Variants of a nanobody against a PIN domain-containing protein

The target was a PIN domain-containing protein with the sequence: MILEHYVLDTATLLALGGHKQVSGLIHVAGRDPTVRLWVPIVCALEAERDRAGIVDYLGILDVLHTLDADYATVHAVAGLHCRGVPFGVGAAVHVTRPTLQRPDGALITTTDPHAYEGLNVPVMDLNQ

The starting nanobody, numbered sequentially along its chain, was: EVQLVESGGGLVQPGGSLRLSCAASGFTFSSPSMSWVRQAPGKGLEWIGRIMILDYKEYNPSLQSLVTISRDNSKNTLYLQMNSLRAEDTATYYCAREAGTRPYWFAYWGQGTTVTVSS

The two are predicted to dock like this:
Amino acid sequence: MILEHYVLDTATLLALGGHKQVSGLIHVAGRDPTVRLWVPIVCALEAERDRAGIVDYLGILDVLHTLDADYATVHAVAGLHCRGVPFGVGAAVHVTRPTLQRPDGALITTTDPHAYEGLNVPVMDLNQ
Amino acid sequence: EVQLVESGGGLVQPGGSLRLSCAASGFTFSSPSMSWVRQAPGKGLEWIGRIMILDYKEYNPSLQSLVTISRDNSKNTLYLQMNSLRAEDTATYYCAREAGTRPYWFAYWGQGTTVTVSS
């Protein structure tokens, strides 16, 4: 079974509950076990800062899988932050790299694709 | 068992249009990323484009204005619409199912359908 790994970034988390394409992504993941939706914990924290209650809402969406931030993640995010990259954007970028768990990496899904300009990662613009 | 069968190829005049089909079976069709790839005689493989989850699409920039990819989930069929065809578009056209989200990692291929563009 070949898994397809997607990342929901901070902007996408903030659009939960009302955005048609974000809702569509969640619906597909609920029906197709090959679709894997990842939420970097840094993005969850950023979203909660801006919209209280997001973390509770994430907890009831069974299709969402959270990714903890180890020291390697924090180090990579801090490096990007020195270039002006917000923490959540940097965390999403870090998840795209191939790993043993995700040998094909992951694709960032976002409502704000401009945040990734110049970062050389593939993104899917959920507003298109 | 995964099967992909291309059809709709044939002889077409320059400037013409053609729609290729890829009938798919053996997997849940609506979510996996699928690609069209072509091979002109004596040339290497050229990626044309792909359709992804929620029917999002990416195209080879050199072909973007000439092609449209779509799918009909009720018929388990992937389509490639080609317009303004030229002799250099003569090739065998393949549909392929991707292994995950990484381009160039095609797990399953069809046998191909041949398009000839000639006066």
């Amino acid at each position: 079974m070949i898994l397809e790994h997607y990342v929901l970034d901070t902007a996408t988390l903030l659009a939960l509950g009302g955005h048609k394409q974000v809702s569509g992504l969640i619906h597909v993941a609920g029906r197709d076990p090959t679709v894997r939706l990842w939420v970097p914990i840094v993005c969850a924290l950023e979203a909660e800062r801006d919209r209280a209650g997001i973390v509770d809402y994430l907890g009831i969406l069974d299709v969402l899988h959270t990714l903890d931030a180890d020291y390697a993640t924090v180090h990579a995010v801090a490096g990007l932050h020195c270039r002006g990259v917000p923490f959540g954007v940097g965390a999403a970028v870090h998840v795209t790299r191939p790993t043993l768990q995700r040998p094909d990496g992951a694709l960032i899904t976002t409502t704000d694709p401009h945040a990734y300009e110049g970062l050389n990662v593939p993104v899917m613009d959920l507003n298109q | 068992e995964v099967q992909l069968v291309e059809s709709g190829g044939g002889l077409v005049q320059p400037g013409g249009s053609l729609r290729l089909s890829c009938a798919a079976s053996g997997f849940t069709f609506s979510s996996p990323s699928m690609s069209w790839v072509r091979q002109a005689p004596g040339k290497g493989l050229e990626w044309i484009g792909r359709i992804m989850i929620l029917d999002y699409k990416e195209y080879n920039p050199s072909l973007q204005s000439l092609v449209t990819i779509s799918r009909d989930n009720s018929k388990n069929t992937l389509y490639l619409q080609m317009n303004s065809l030229r002799a250099e578009d003569t090739a065998t056209y393949y549909c392929a199912r991707e292994a995950g989200t990484r381009p160039y990692w095609f797990a399953y291929w069809g046998q191909g359908t041949t398009v000839t563009v000639s006066s």

All structures and effects on binding described here were computed rather than measured.

The first round made the substitution Y56L in the nanobody's CDR2, which was predicted to be neutral. Tyr56 had rested against Met124, Leu126 and Gln128 in the target's C-terminal loop, hydrogen bonding to the backbone of Leu126 and Gln128. Leucine lost those bonds and kept contact only with Met124 and Gln128. Gains elsewhere may have compensated: the backbone of binder Lys57 bonded to target Gln128, while binder Thr101 and Pro103 met target His5 and Pro122, respectively. The starting sequence remained the working design.

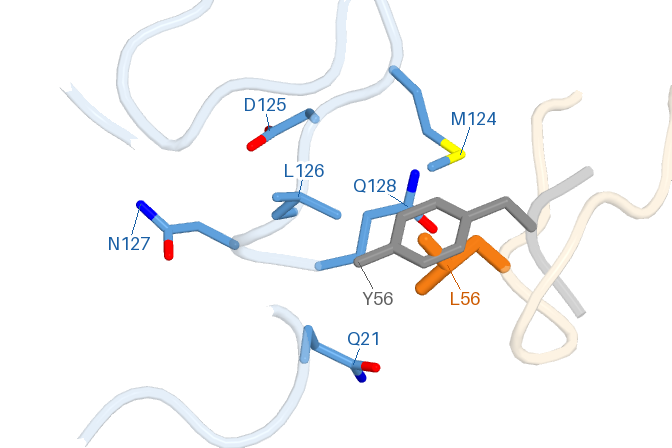
Y56L, with the old side chain in gray, the new one in orange and target residues, including Met124, Leu126 and Gln128, in blue. Only one of the repeated predictions is pictured each time, with dashes for its possible hydrogen bonds; the text counts only contacts that most of the models share.

With L54W, also in CDR2, the nanobody was predicted to bind worse. Leu54 had lain against Gly24 and Leu25 on a target helix. The variant could not be placed reliably on the target, so its contacts were unknown, but a large, rigid indole may not fit where leucine sat close to the helix. Leu54 was kept.

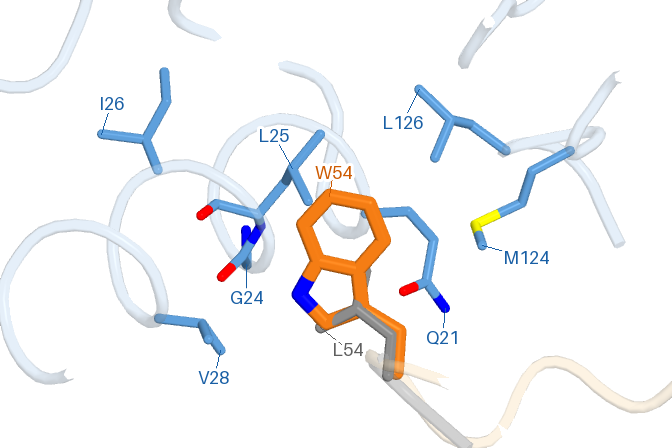
L54W, overlaid on the earlier design's pose, near target Gln21, Gly24, Leu25 and Val28.

The CDR1 substitution S31V was expected to hurt. Ser31 had formed a hydrogen bond with Asp32 in a target loop, and valine has no hydroxyl to offer a carboxylate. Loss of that bond was a plausible cause, although the variant gave no dependable model of the complex. Serine stayed.

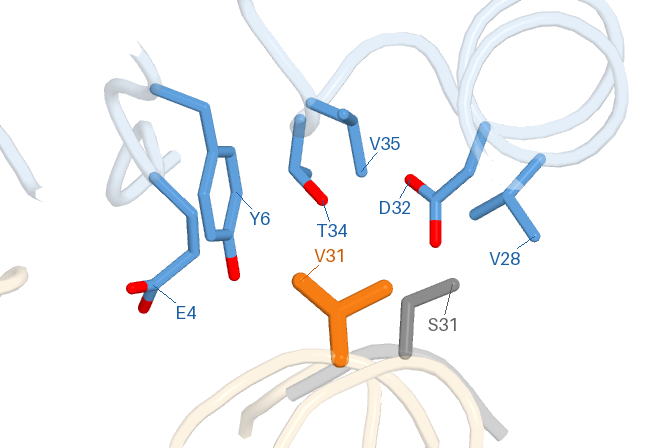
S31V beside target Val28, Asp32, Thr34 and Val35.

Round four introduced M52W in CDR2 and was predicted to be deleterious. Met52 had only grazed Leu107 on a target strand, and with tryptophan the binding mode became uncertain. So light a contact explained little, though the ring may have needed more room than the flexible methionine. The substitution was dropped.

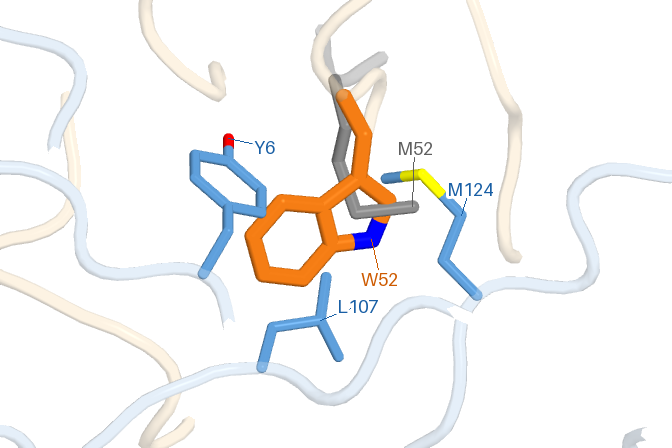
M52W with target Tyr6, Leu107 and Met124.

S31G was predicted to be harmful. Glycine, like valine, could not reproduce the side-chain hydrogen bond to target Asp32, and again no trustworthy arrangement of the complex emerged. Since both a larger and a smaller residue fared worse, the serine hydroxyl seemed to matter more than size. Ser31 was retained.

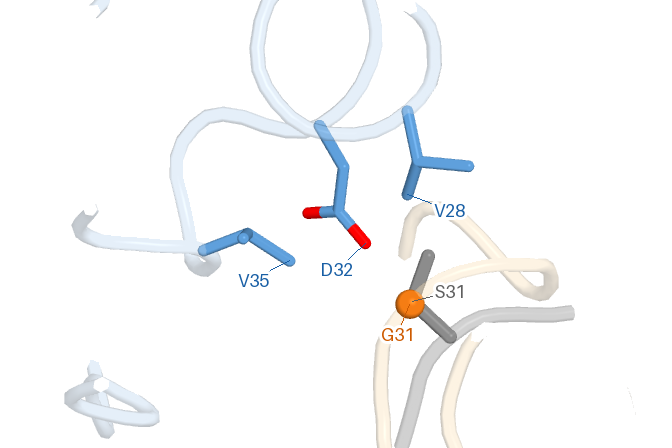
S31G with target Val28, Asp32 and Val35.

In round six, the CDR3 variant W105K was predicted to bind far better. Trp105 had made no consistent contact with the target, whereas lysine lay against Asp104 in a target loop and formed a salt bridge with it. The gain probably came from placing a positive charge, on a long and flexible side chain, within reach of this carboxylate. The variant became the working design.

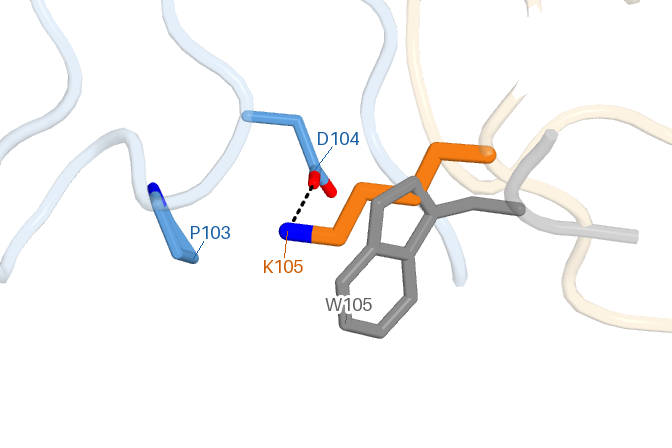
W105K beside target Pro103 and Asp104.

K105I, at the same position, was predicted to be deleterious. Isoleucine lost both the packing and the salt bridge with target Asp104 and, like the original tryptophan, found no lasting partner. This suggested that the benefit of lysine lay in its charge and reach, beyond the mere removal of a bulky ring. Lys105 was kept.

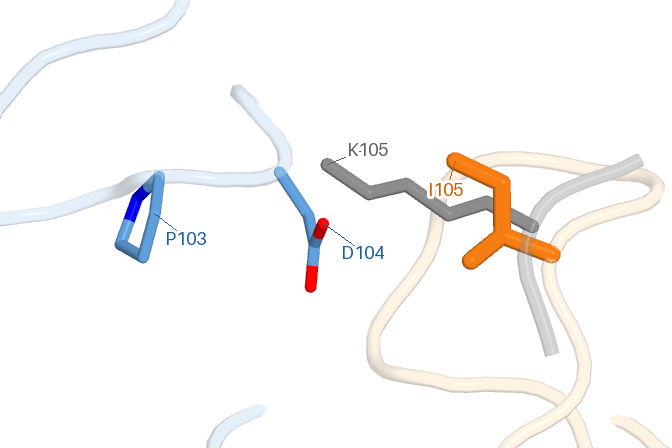
K105I beside target Pro103 and Asp104.

The eighth round tested Y56V, which was expected to hurt. In the working design, Tyr56 spanned target Met124, Leu126 and Gln128 and bonded to the Leu126 backbone. Valine reached only Met124. Binder Thr101 picked up a contact with target His5, but the backbone of binder Ser33 lost a hydrogen bond to target Glu4. Valine was probably too short for this loop, where the longer leucine had still reached Gln128. Tyrosine remained.

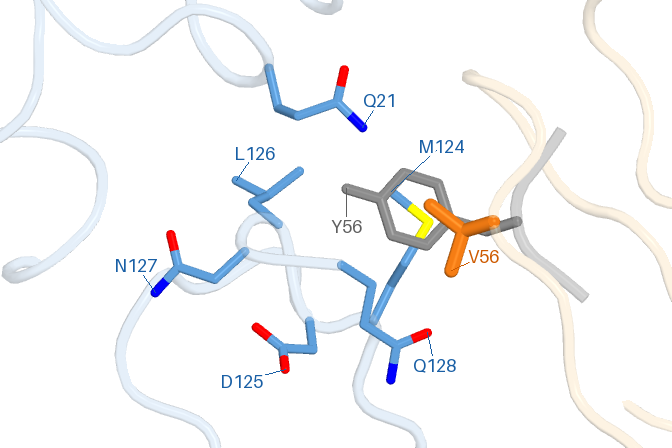
Y56V with target Gln21 and the stretch from Met124 to Gln128.

R102N, in CDR3, was predicted to be beneficial. Arg102 had formed a salt bridge with target Asp104 in the starting design, but with Lys105 present it merely leaned against that residue. Asparagine made no persistent target contact, while binder Tyr56 gained one with target Gln21. The local contacts did not explain the improvement; possibly the arginine had become redundant and crowded a second positive charge near the lysine. Asn102 joined Lys105 in the working design.

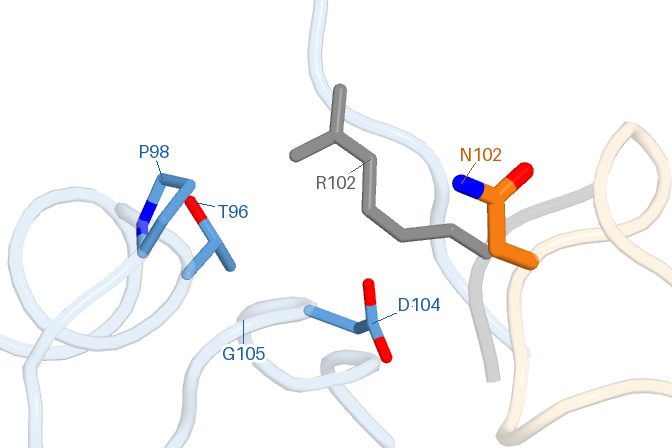
R102N with target Thr96, Pro98, Asp104 and Gly105.

The next variant, Y56I, was predicted to bind worse. Isoleucine kept the contact with target Met124 but gave up Gln21, Leu126 and Gln128, along with the hydrogen bond to the Leu126 backbone. Binder Thr101 gained bonds to the backbone of target His5 and Leu107, while binder Ser33 lost its bonds to target Glu4. The resemblance to valine suggested that β-branched side chains covered this loop poorly, although their comparison with the tolerated leucine spanned different backgrounds. Tyr56 again stayed.

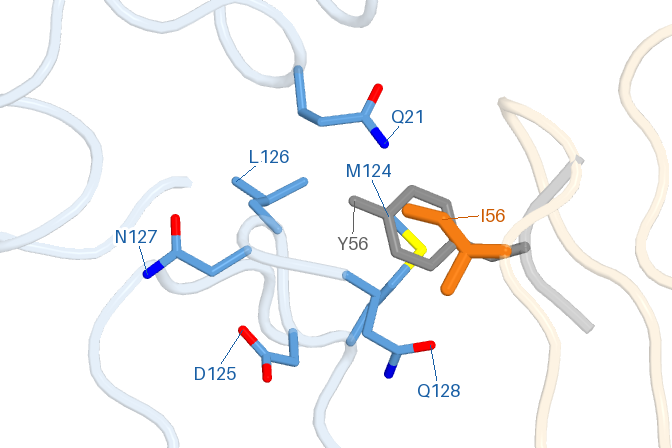
Y56I near target Gln21, Met124, Leu126 and Gln128.

In round eleven, K105R was predicted to be harmless, with no clear gain. Arginine formed a salt bridge with target Asp104 just as lysine had. Set against tryptophan and isoleucine, this implied that the position needed a long, positively charged side chain and that either an amine or a guanidinium would serve. The working design kept lysine.

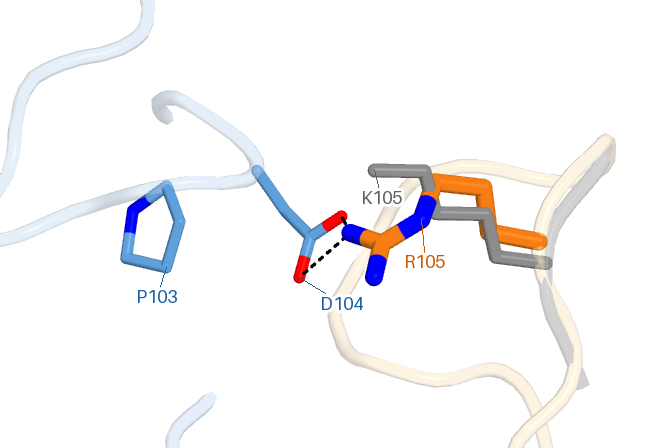
K105R beside target Pro103 and Asp104.

S33R, in CDR1, was predicted to be harmful. Ser33 had hydrogen bonded to Glu4, on a target strand, through both its backbone and its side chain. Arginine preserved the backbone bond, stretched along target Glu4 and Tyr6, and directed its side-chain bond to Tyr6 instead. Binder Thr101 gained target Ala106 but lost Tyr6, and binder Met52 came away from target Met124. The larger residue apparently made its contacts at its neighbours' expense, and it was not adopted.

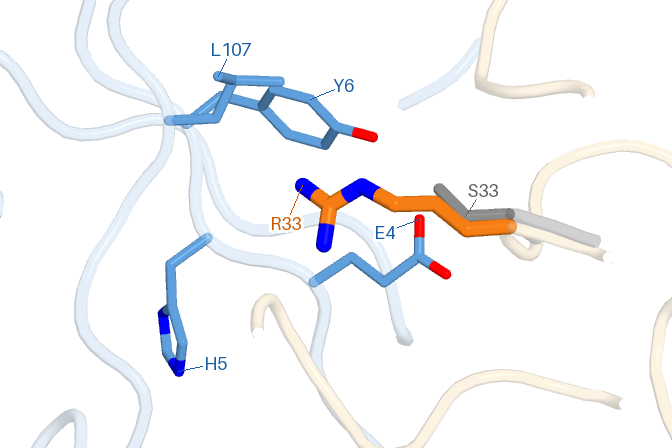
S33R with target Glu4, His5, Tyr6 and Leu107.

The CDR3 substitution E98N was expected to help. Glutamate and asparagine alike only brushed target Ile2, so direct contacts did not account for the result. Removing a negative charge may have eased repulsion from acidic target residues such as Glu4 and Asp104, or altered the conformation of CDR3. Asn98 was carried forward with Asn102 and Lys105.

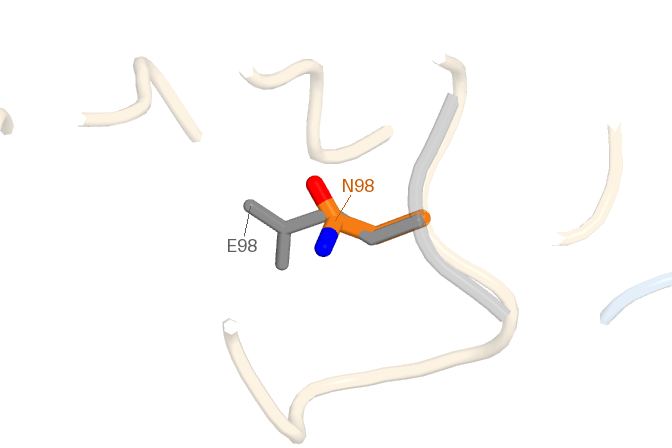
E98N, with no target residue close enough to be drawn.

With T101S in CDR3, the nanobody was predicted to bind worse. Thr101 had nestled against the target strand residues Glu4, Tyr6 and Leu107. Serine made only glancing contact with target His5 and the segment from Asp104 to Leu107. Because serine keeps the hydroxyl but lacks the methyl group, that small nonpolar group probably seated threonine against the strands. Thr101 was retained.

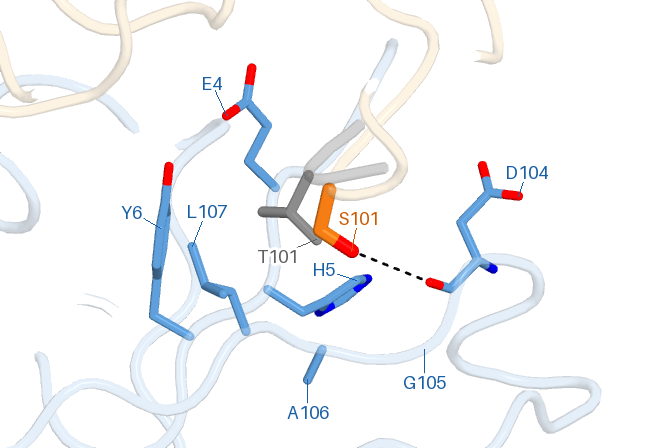
T101S among target residues including Glu4, Tyr6 and Leu107.

Round fifteen applied S33R to the design now carrying Asn98, and it was again predicted to be deleterious. Arginine kept the backbone bond to target Glu4 and replaced serine's side-chain bond with a salt bridge. It also lay along target Glu4 and Tyr6 and hydrogen bonded to Tyr6 and the His5 backbone. Around it, binder Met52 shifted from target Met124 to Leu107, binder Leu54 met Met124, and binder Thr101 traded its contact with Glu4 for a bond to the target Asp104 backbone. Binder Tyr56 lost its bond to the target Leu126 backbone. Even a salt bridge seemed not to repay this rearrangement, and Ser33 stayed.

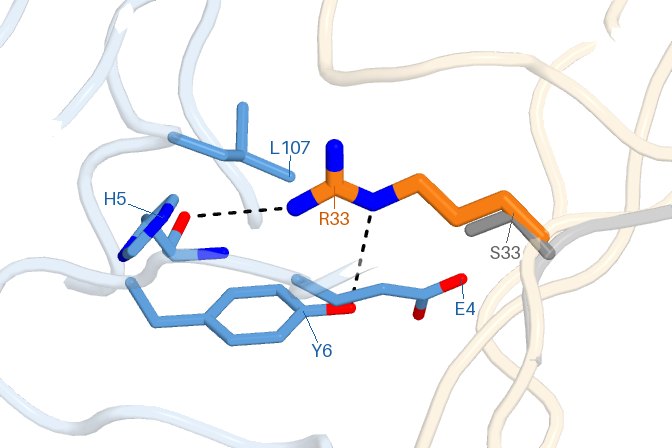
S33R in the Asn98 background, with target Glu4, His5, Tyr6 and Leu107.

The best design of the series combined E98N, R102N and W105K and was predicted to bind far better than the start, in a confidently modelled complex. Its sequence was: EVQLVESGGGLVQPGGSLRLSCAASGFTFSSPSMSWVRQAPGKGLEWIGRIMILDYKEYNPSLQSLVTISRDNSKNTLYLQMNSLRAEDTATYYCARNAGTNPYKFAYWGQGTTVTVSS

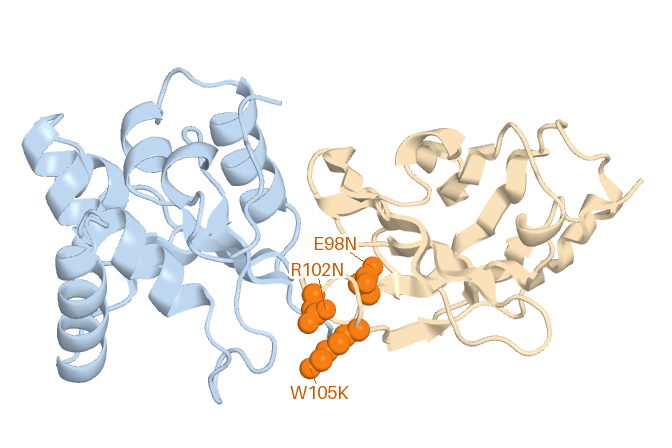
The final complex, with the target in pale blue, the binder in pale orange and the side chains that differ from the start as orange spheres.

Against this target, the predictions favored a hydrophobic CDR2 supported by specific polar contacts. Binder Ile53, which was never varied, sat among target Tyr6, Leu25, Val28, Val35 and Met124, while binder Met52 met Met124 and Leu54 covered the helix at Gln21, Gly24 and Leu25. Binder Tyr56 extended along the target's C-terminal loop and bonded to its backbone, with leucine the only tolerated replacement tried. Small hydroxyl-bearing residues suited binder positions 31 and 33, opposite target Asp32 and Glu4, and threonine suited position 101 against the strands. Binder Arg97, Ala107 and Tyr108, also untested, gathered around target Ile2.

The largest predicted gain came from a positive charge at binder position 105 facing target Asp104, where lysine and arginine served about equally. Asparagine was preferred to the original charged residues at 98 and 102, for reasons the contacts left open. The predictions disfavored tryptophan at 52 or 54, β-branched residues at 56, loss of the hydroxyl at 31 or the methyl at 101, hydrophobic residues at 105, and arginine at 33, whose added contacts came with a disturbed interface around it.